Minibinder designs against adenine DNA glycosylase

The target is adenine DNA glycosylase from Burkholderiales, possibly a single domain of the protein.

Target sequence: MKTRKLKRTRREHWWLWLEHAGAVWLQKRPATGVWAGLWSLPLLDDEAALGAVVQRWQVPVEPQPLIEHALTHFDWTLHPRRAVLDSAEGVEAALGPGRWIALDALDTVGLPAPLKKLLAAR

Starting binder sequence: QKEAKRKKLERLIRKLRREIRRYLKVAKKERKSKSKLSKESRRAFWFYFIKFVKAQLKKIEKVLQ

This is the structural model for those sequences.
Amino acid sequence: MKTRKLKRTRREHWWLWLEHAGAVWLQKRPATGVWAGLWSLPLLDDEAALGAVVQRWQVPVEPQPLIEHALTHFDWTLHPRRAVLDSAEGVEAALGPGRWIALDALDTVGLPAPLKKLLAAR
Amino acid sequence: QKEAKRKKLERLIRKLRREIRRYLKVAKKERKSKSKLSKESRRAFWFYFIKFVKAQLKKIEKVLQ
């Protein structure tokens, strides 16, 4: 017990921050797991996966400062990528069910703390 | 068909110019504010810029065919 290796699981994902007409695209997270039941940005496994999804809209993608967030059982590195769309067309087809939540109405839905901070800093 | 092709090219070129200006504004802001982005995020910025430009050029080439 005098020498003990502390091990923490690390997760790394890309956060797709889509905006259209003053709203952000959010999806409700599963009823179990991290941020269960909260509304959050779509998660992609790597840069290539995010790039392939966004390619269909042909808009600029703006990286934002990464987010390091400590949770009870792991550390999470999130890479936000912001894109402002000219149209909402095809978003649900590409990403699954979700909602456009007006940026001035974010307090009407439950969000994870790091997402609140990210969207407030815009 | 000649007129429709010209109008389509004009729209694509305008969109390309507008978005290049947006990317350049972001790049200028990053230089002045001293690396708010990580090294990986700055690399991603240029990666997306190049992909966007290439995609617009492909659209223009298609119209010219």
């Amino acid at each position: 017990m005098k020498t003990r290796k502390l091990k923490r699981t690390r997760r790394e994902h890309w956060w797709l921050w889509l905006e259209h007409a003053g709203a952000v695209w959010l999806q409700k997270r599963p009823a179990t797991g991290v941020w269960a039941g909260l509304w959050s940005l779509p998660l992609l496994d790597d840069e290539a996966a995010l790039g392939a999804v966004v390619q269909r809209w042909q808009v600029p993608v703006e990286p934002q400062p990464l987010i390091e967030h400590a949770l009870t059982h792991f550390d999470w590195t999130l890479h936000p990528r912001r894109a402002v769309l000219d149209s909402a067309e095809g978003v649900e087809a590409a990403l699954g069910p979700g909602r456009w939540i007006a940026l001035d109405a974010l307090d009407t839905v439950g969000l994870p703390a790091p997402l609140k901070k990210l969207l407030a800093a815009r | 068909q000649k007129e429709a092709k010209r109008k389509k090219l004009e729209r694509l070129i305008r969109k390309l110019r507008r978005e290049i200006r947006r990317y350049l504004k972001v790049a200028k802001k990053e230089r002045k504010s001293k690396s708010k982005l990580s090294k990986e995020s700055r690399r991603a910025f240029w990666f997306y810029f190049i992909k966007f430009v290439k995609a617009q050029l492909k659209k223009i080439e298609k119209v010219l065919q």

All structures here are computer models, and every effect on binding is predicted from them rather than measured.

Design 1. Glu19 to Phe, in the binder's first helix, is predicted to improve binding over the starting sequence. Glu19 rests against target Pro60, whereas the phenylalanine lies against Gln58 and Val59 in the same loop. An aromatic ring plausibly suits this largely nonpolar stretch better than a carboxylate, which is costly to shield from water. Elsewhere, binder Arg22 gains a salt bridge to target Asp86 and binder Phe47 meets target Glu47, while binder Phe52 loses target Val59, so the gain may not be wholly local. This design becomes the reference.

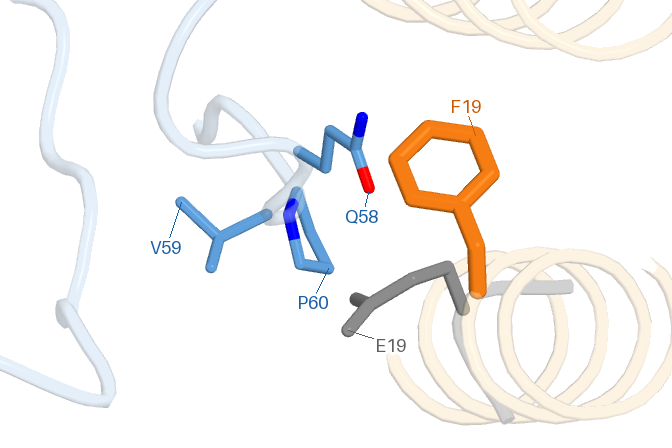
Glu19 to Phe beside target Gln58, Val59 and Pro60, with the old binder laid onto the new pose, the old side chain in gray, the new one in orange and target residues in blue. Here and below, any dashes link polar atoms that lie close in one sampled model; the description keeps to bonds found in a majority of the models.

Design 2. With Lys59 to Gln, in the binder's second helix, predicted affinity increases. The lysine only grazes target Gln58, and the glutamine has no stable partner in this model, so the contacts do not explain the gain. Removing an unpaired charge from a very basic binder may help. Gln59 joins Phe19 in the reference.

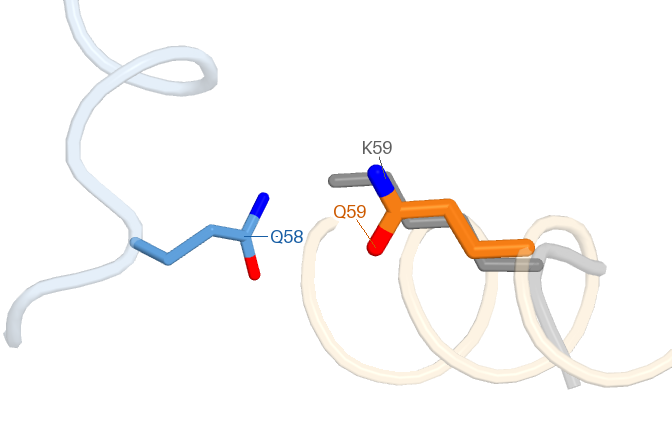
Lys59 to Gln, shown with target Gln58.

Design 3. Phe19 to Leu in the first helix and Tyr48 to Asp in the second are together strongly disfavored by the calculation. The model can no longer place the binder with confidence. In the reference, binder Phe19 covers target Gln58 and Val59, while binder Tyr48 hydrogen-bonds to the side chain and backbone of target Glu47 and lies against Leu50, Gly51 and Val61. Aspartate would give up the ring and bring a negative charge near that glutamate, and leucine offers less surface than phenylalanine. Either could be responsible, and neither is kept.

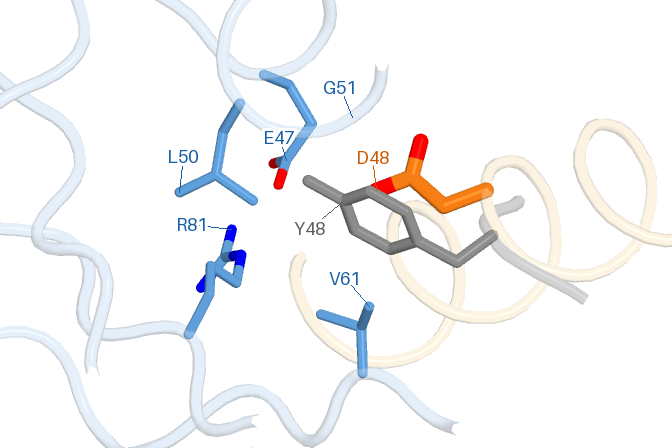
Tyr48 to Asp, with the variant laid onto the reference pose near target Glu47, Leu50, Gly51, Val61 and Arg81.

Design 4. Computed binding goes down with Gln56 to Tyr, in the second helix. The glutamine both touches target Gln58 and hydrogen-bonds to it; the tyrosine keeps the contact but not the bond. Two amides can pair as donor and acceptor, and the added bulk of a ring apparently does not make up for losing that pairing. The reference keeps Gln56.

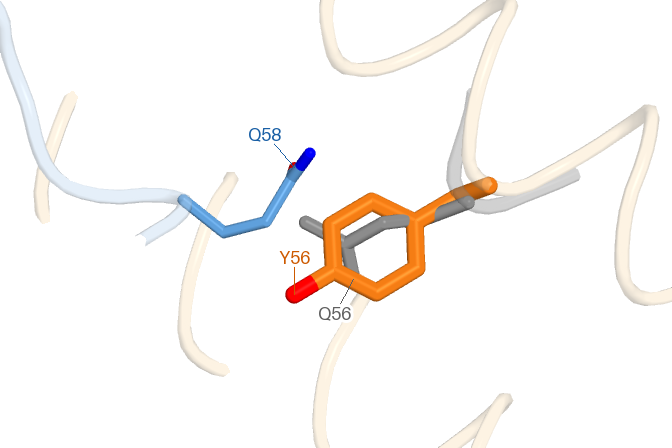
Gln56 to Tyr next to target Gln58.

Design 5. Arg22 to Tyr in the first helix, combined with Lys36 to Arg in the binder's loop, is predicted to impair binding. Arg22 lies along target Val59 and Pro60 and forms a salt bridge with Asp86. The tyrosine instead contacts and hydrogen-bonds to target Glu62. Binder position 36 goes from no lasting contact to a light touch on target Pro65. Among other shifts, binder Tyr48 loses its bond to the backbone of target Glu47. Losing the arginine's contacts is a plausible cause, though the two substitutions are not separated. Both are dropped.

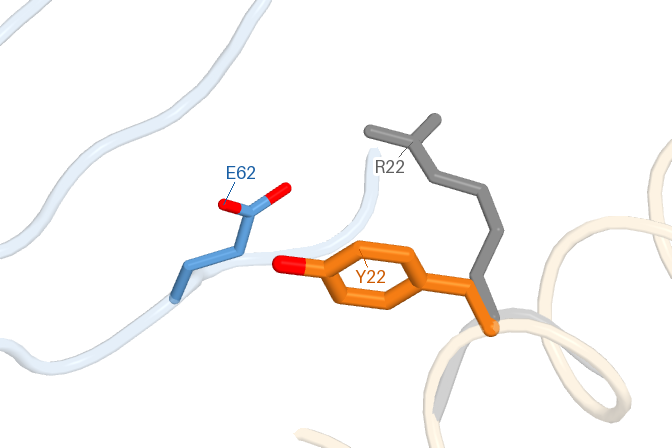
Arg22 to Tyr beside target Glu62, with the old binder laid onto the new pose.

Design 6. Ala44 to Met, in the second helix, is predicted to be deleterious. The alanine sits just within reach of target Glu47, Pro63 and Arg81, and the methionine presses against Glu47. Binder Lys51 gains a hydrogen bond to target Gln55, but binder Phe47, Tyr48 and Lys51 lose contact with target Glu47, Leu50 and Gly51, respectively. The longer side chain seems to displace its neighbors rather than fill an empty space. Ala44 stays.

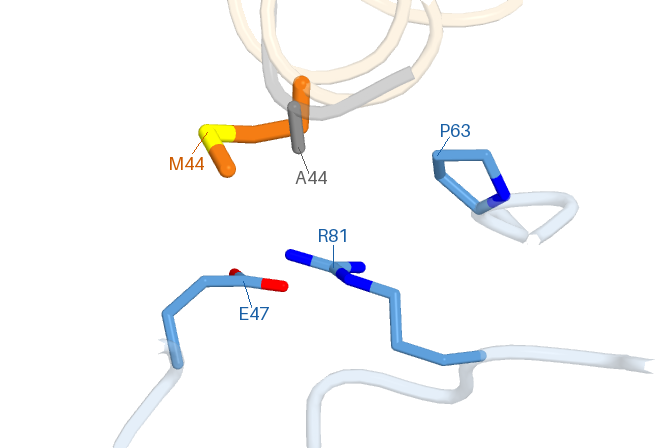
Ala44 to Met among target Glu47, Pro63 and Arg81.

Design 7. Predicted affinity decreases with Phe52 to Ser, also in the second helix. The ring spans target Val54, Gln55, Gln58 and Val61, while the serine only brushes Gln58. Binder Ala55 also loses its contact with target Gln55. In this reference the phenylalanine covers a broad, partly hydrophobic patch, which a small polar side chain probably leaves exposed. The substitution is not adopted here.

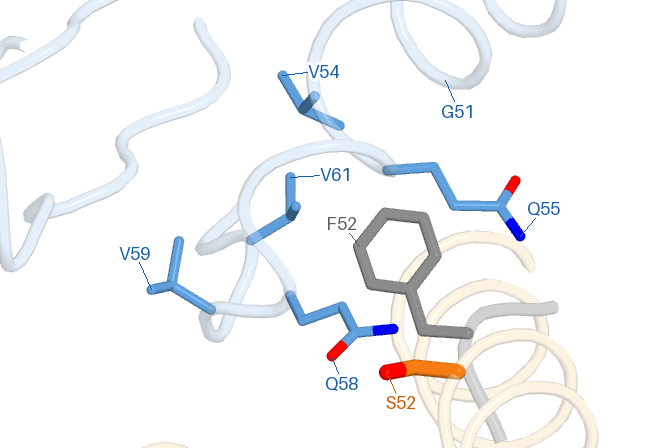
Phe52 to Ser, shown with target Gly51, Val54, Gln55, Gln58, Val59 and Val61.

Design 8. Computed binding goes down sharply when Phe47 to Leu is made in the second helix. The binder's phenylalanine leans on target Glu47, and the leucine makes no persistent contact. Binder Tyr48, Lys51 and Phe52 also come away from target Leu50, Gly51 and Val54, despite new contacts from binder Lys15 and Ala44. The drop is larger than the ring's own contact would suggest, and may reflect a change in how this helix sits while Tyr48 and Phe52 are present. The reference is unchanged.

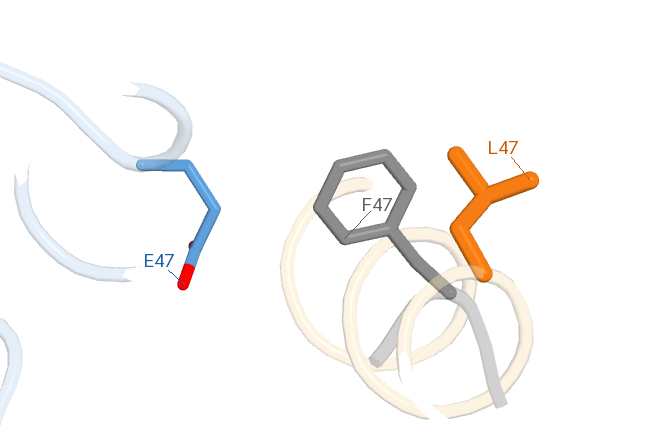
Binder Phe47 to Leu opposite target Glu47.

Design 9. Ser41 to Glu and Tyr48 to His, both in the second helix, are jointly favored by the calculation. The serine is only marginally in touch with target Pro63, Gln64 and Arg81. The glutamate lies against Pro63 and Pro65 and hydrogen-bonds to the backbone of target Leu66, as its nonpolar stem and carboxylate tip are well suited to do. Binder His48 keeps a hydrogen bond to target Glu47 and contact with Val61, but gives up Leu50, Gly51 and the bond to the Glu47 backbone. Binder Phe52 also loses target Val54 and Val61. The new contacts at position 41 are an attractive explanation, but the gain belongs to the pair, and both enter the reference.

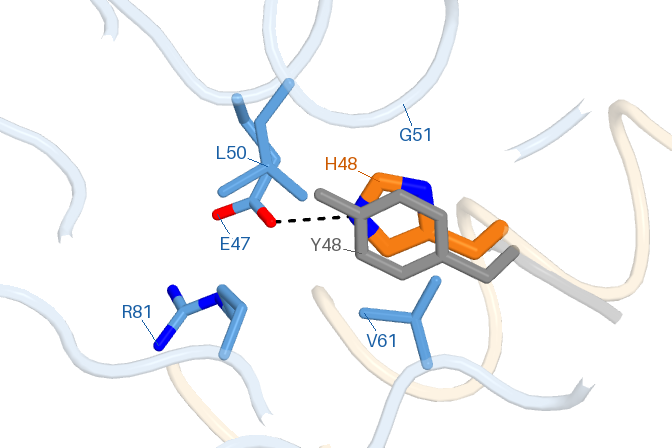
Tyr48 to His, shown with target Glu47, Leu50, Gly51, Val61 and Arg81.

Design 10. Arg18 to Gln, in the first helix, is predicted to be neutral. The arginine's salt bridge to target Asp86 disappears, and the glutamine finds no regular partner. That bridge appears dispensable, perhaps because binder Arg22 also pairs with Asp86. With no advantage to the substitution, the reference retains Arg18.

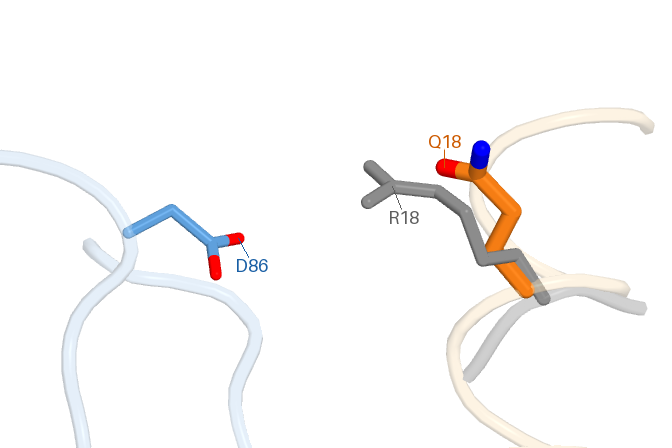
Arg18 to Gln near target Asp86.

Design 11. Leu37 to Glu in the binder's loop, together with Phe52 to His in the second helix, is predicted to impair binding severely. No reliable bound arrangement emerges. In the reference, Leu37 nestles against target Gln64 and Pro65, and binder Phe52 now touches only target Gln58. Putting a charge in place of the leucine beside a proline could be the greater cost, but the pair does not establish this. Neither is carried forward.

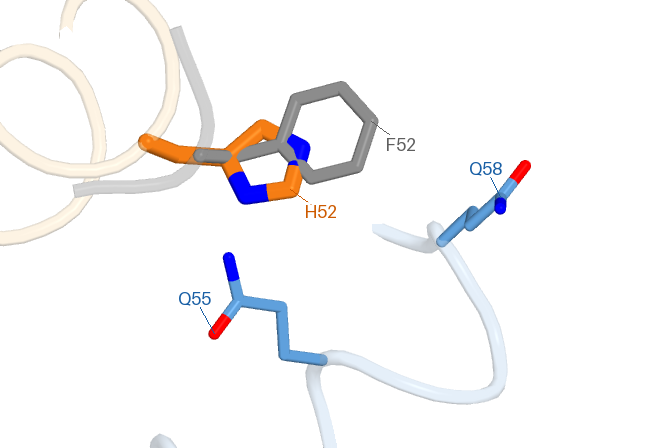
Phe52 to His, with the variant laid onto the reference pose near target Gln55 and Gln58.

Design 12. With Glu41 to Ile, in the second helix, predicted affinity decreases steeply. The isoleucine still touches target Pro63 and Pro65 and adds Gln64, but its side chain cannot hydrogen-bond to the Leu66 backbone. The first helix's contacts change too, with binder Arg22 switching its salt bridge from target Asp86 to Glu62 and binder Phe19 moving from target Gln58 to Pro60. Nonpolar contact alone seems insufficient at position 41, and the backbone bond may help hold the binder in register. Glu41 remains.

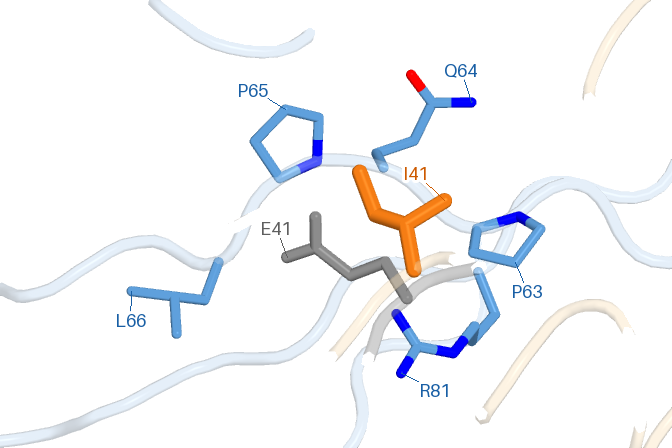
Glu41 to Ile, shown with target Pro63, Gln64, Pro65, Leu66 and Arg81.

Design 13. Computed binding is essentially unchanged by His48 to Asn, in the second helix. Like the histidine, the asparagine hydrogen-bonds to target Glu47 and touches Val61, although it lies less closely against the glutamate. Binder Arg22 gains a bond to the backbone of target Val84, and binder Phe47 loses target Glu47. A compact hydrogen-bond donor appears to be enough at position 48, with no ring required. The reference keeps His48.

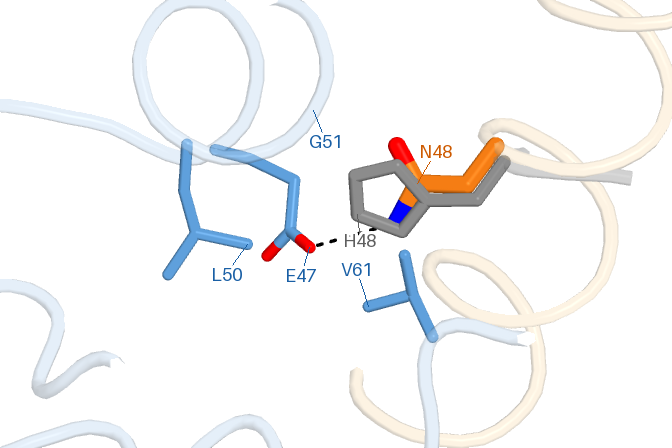
His48 to Asn, shown with target Glu47, Leu50, Gly51 and Val61.

Design 14. Tyr23 to Arg, in the first helix, is predicted to be highly deleterious. The tyrosine rests on target Pro60 and hydrogen-bonds to the backbone of Val61; with arginine, the binder's position becomes uncertain. Aromatic rings stack well against proline, and a rigid ring holds its hydroxyl in a defined place. A flexible, charged side chain probably cannot do both jobs. Tyr23 is retained.

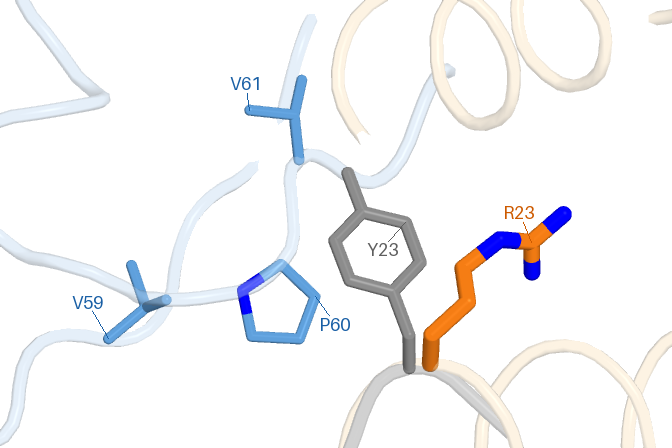
Tyr23 to Arg, with the variant laid onto the reference pose near target Val59, Pro60 and Val61.

Design 15. The calculation disfavors Glu41 to Asp combined with His48 to Tyr, both in the second helix. The shorter aspartate keeps target Pro63 and forms a salt bridge with Arg81, but loses Pro65 and the bond to the Leu66 backbone. Binder Leu37 also loses target Pro65. The restored tyrosine regains target Leu50, Gly51 and the bond to the Glu47 backbone, yet these do not rescue the design. As in design 12, the result suggests that reaching Leu66 matters, although the tyrosine may share in the loss. Neither substitution is kept.

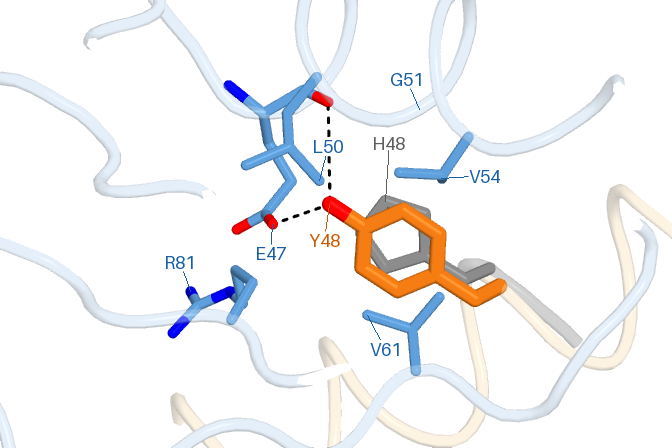
His48 to Tyr, shown with target Glu47, Leu50, Gly51, Val54, Val61 and Arg81.

Design 16. Computed binding goes up with Phe47 to Lys and Phe52 to Ser, both in the second helix. Binder Phe47 touches target Glu47 and Ala48, binder Phe52 touches target Gln58, and neither replacement has a consistent partner. Binder Arg22 gains a hydrogen bond to the backbone of target Val84, and binder Gln56 settles against target Gln58, while binder Lys15 leaves it. Phe52 has had little to cover since design 9, which may be why serine is accepted here but not in design 7. Lysine might also benefit from the charge of target Glu47, though no salt bridge is modelled. The contacts do not fully explain the gain, and neither substitution can be credited alone. Both are carried forward.

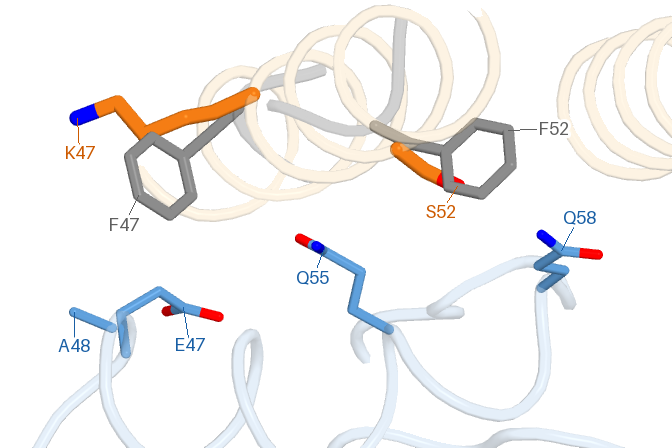
Binder Phe47 to Lys and Phe52 to Ser, shown with target Glu47, Ala48, Gln55 and Gln58.

Design 16 is the best overall, with a confidently modelled interface and predicted binding far better than at the start. It carries Phe19, Glu41, Lys47, His48, Ser52 and Gln59, the last of which hydrogen-bonds to target Gln58 in this model.

Final binder sequence: QKEAKRKKLERLIRKLRRFIRRYLKVAKKERKSKSKLSKEERRAFWKHFIKSVKAQLKQIEKVLQ

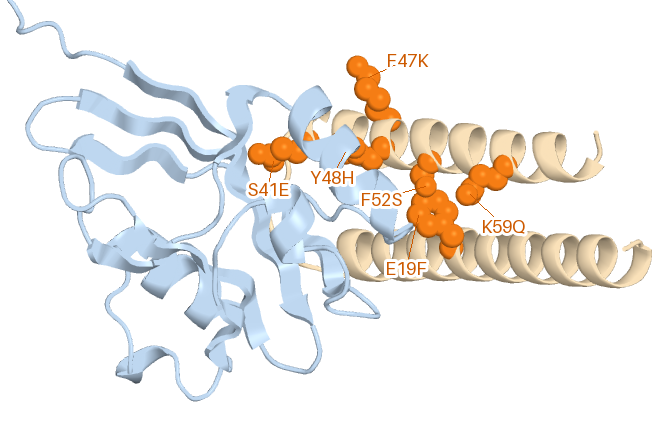
The final complex, with the target in pale blue, the binder in pale orange and side chains that differ from the start as orange spheres.

The predictions favor a binder that follows the target's proline-rich loop from Gln58 to Leu66, combining nonpolar contact with hydrogen bonds to the backbone. On the binder's first helix, that means phenylalanine at 19 against target Gln58 and Val59, and tyrosine at 23 against Pro60 and the Val61 backbone. Arginine at 22, reaching target Val84 and Asp86, appears worth keeping, while arginine at 18 is optional. Further along, the favored designs have leucine at 37 beside target Pro65 and glutamate at 41, which is long enough to reach the Leu66 backbone. They also have a small residue at 44, a compact donor such as histidine or asparagine at 48 for target Glu47, and glutamines at 56 and 59 near target Gln58.

The calculations argue against arginine at 23, isoleucine at 41, methionine at 44 and tyrosine at 56. Acidic residues at 37 and 48 and aspartate at 41 are also suspect, though each is tested only alongside another substitution. Positions 47 and 52 appear to depend on context: replacing either phenylalanine is disfavored in the designs with Ser41 and Tyr48, whereas lysine and serine together are favored once Glu41 and His48 are in place.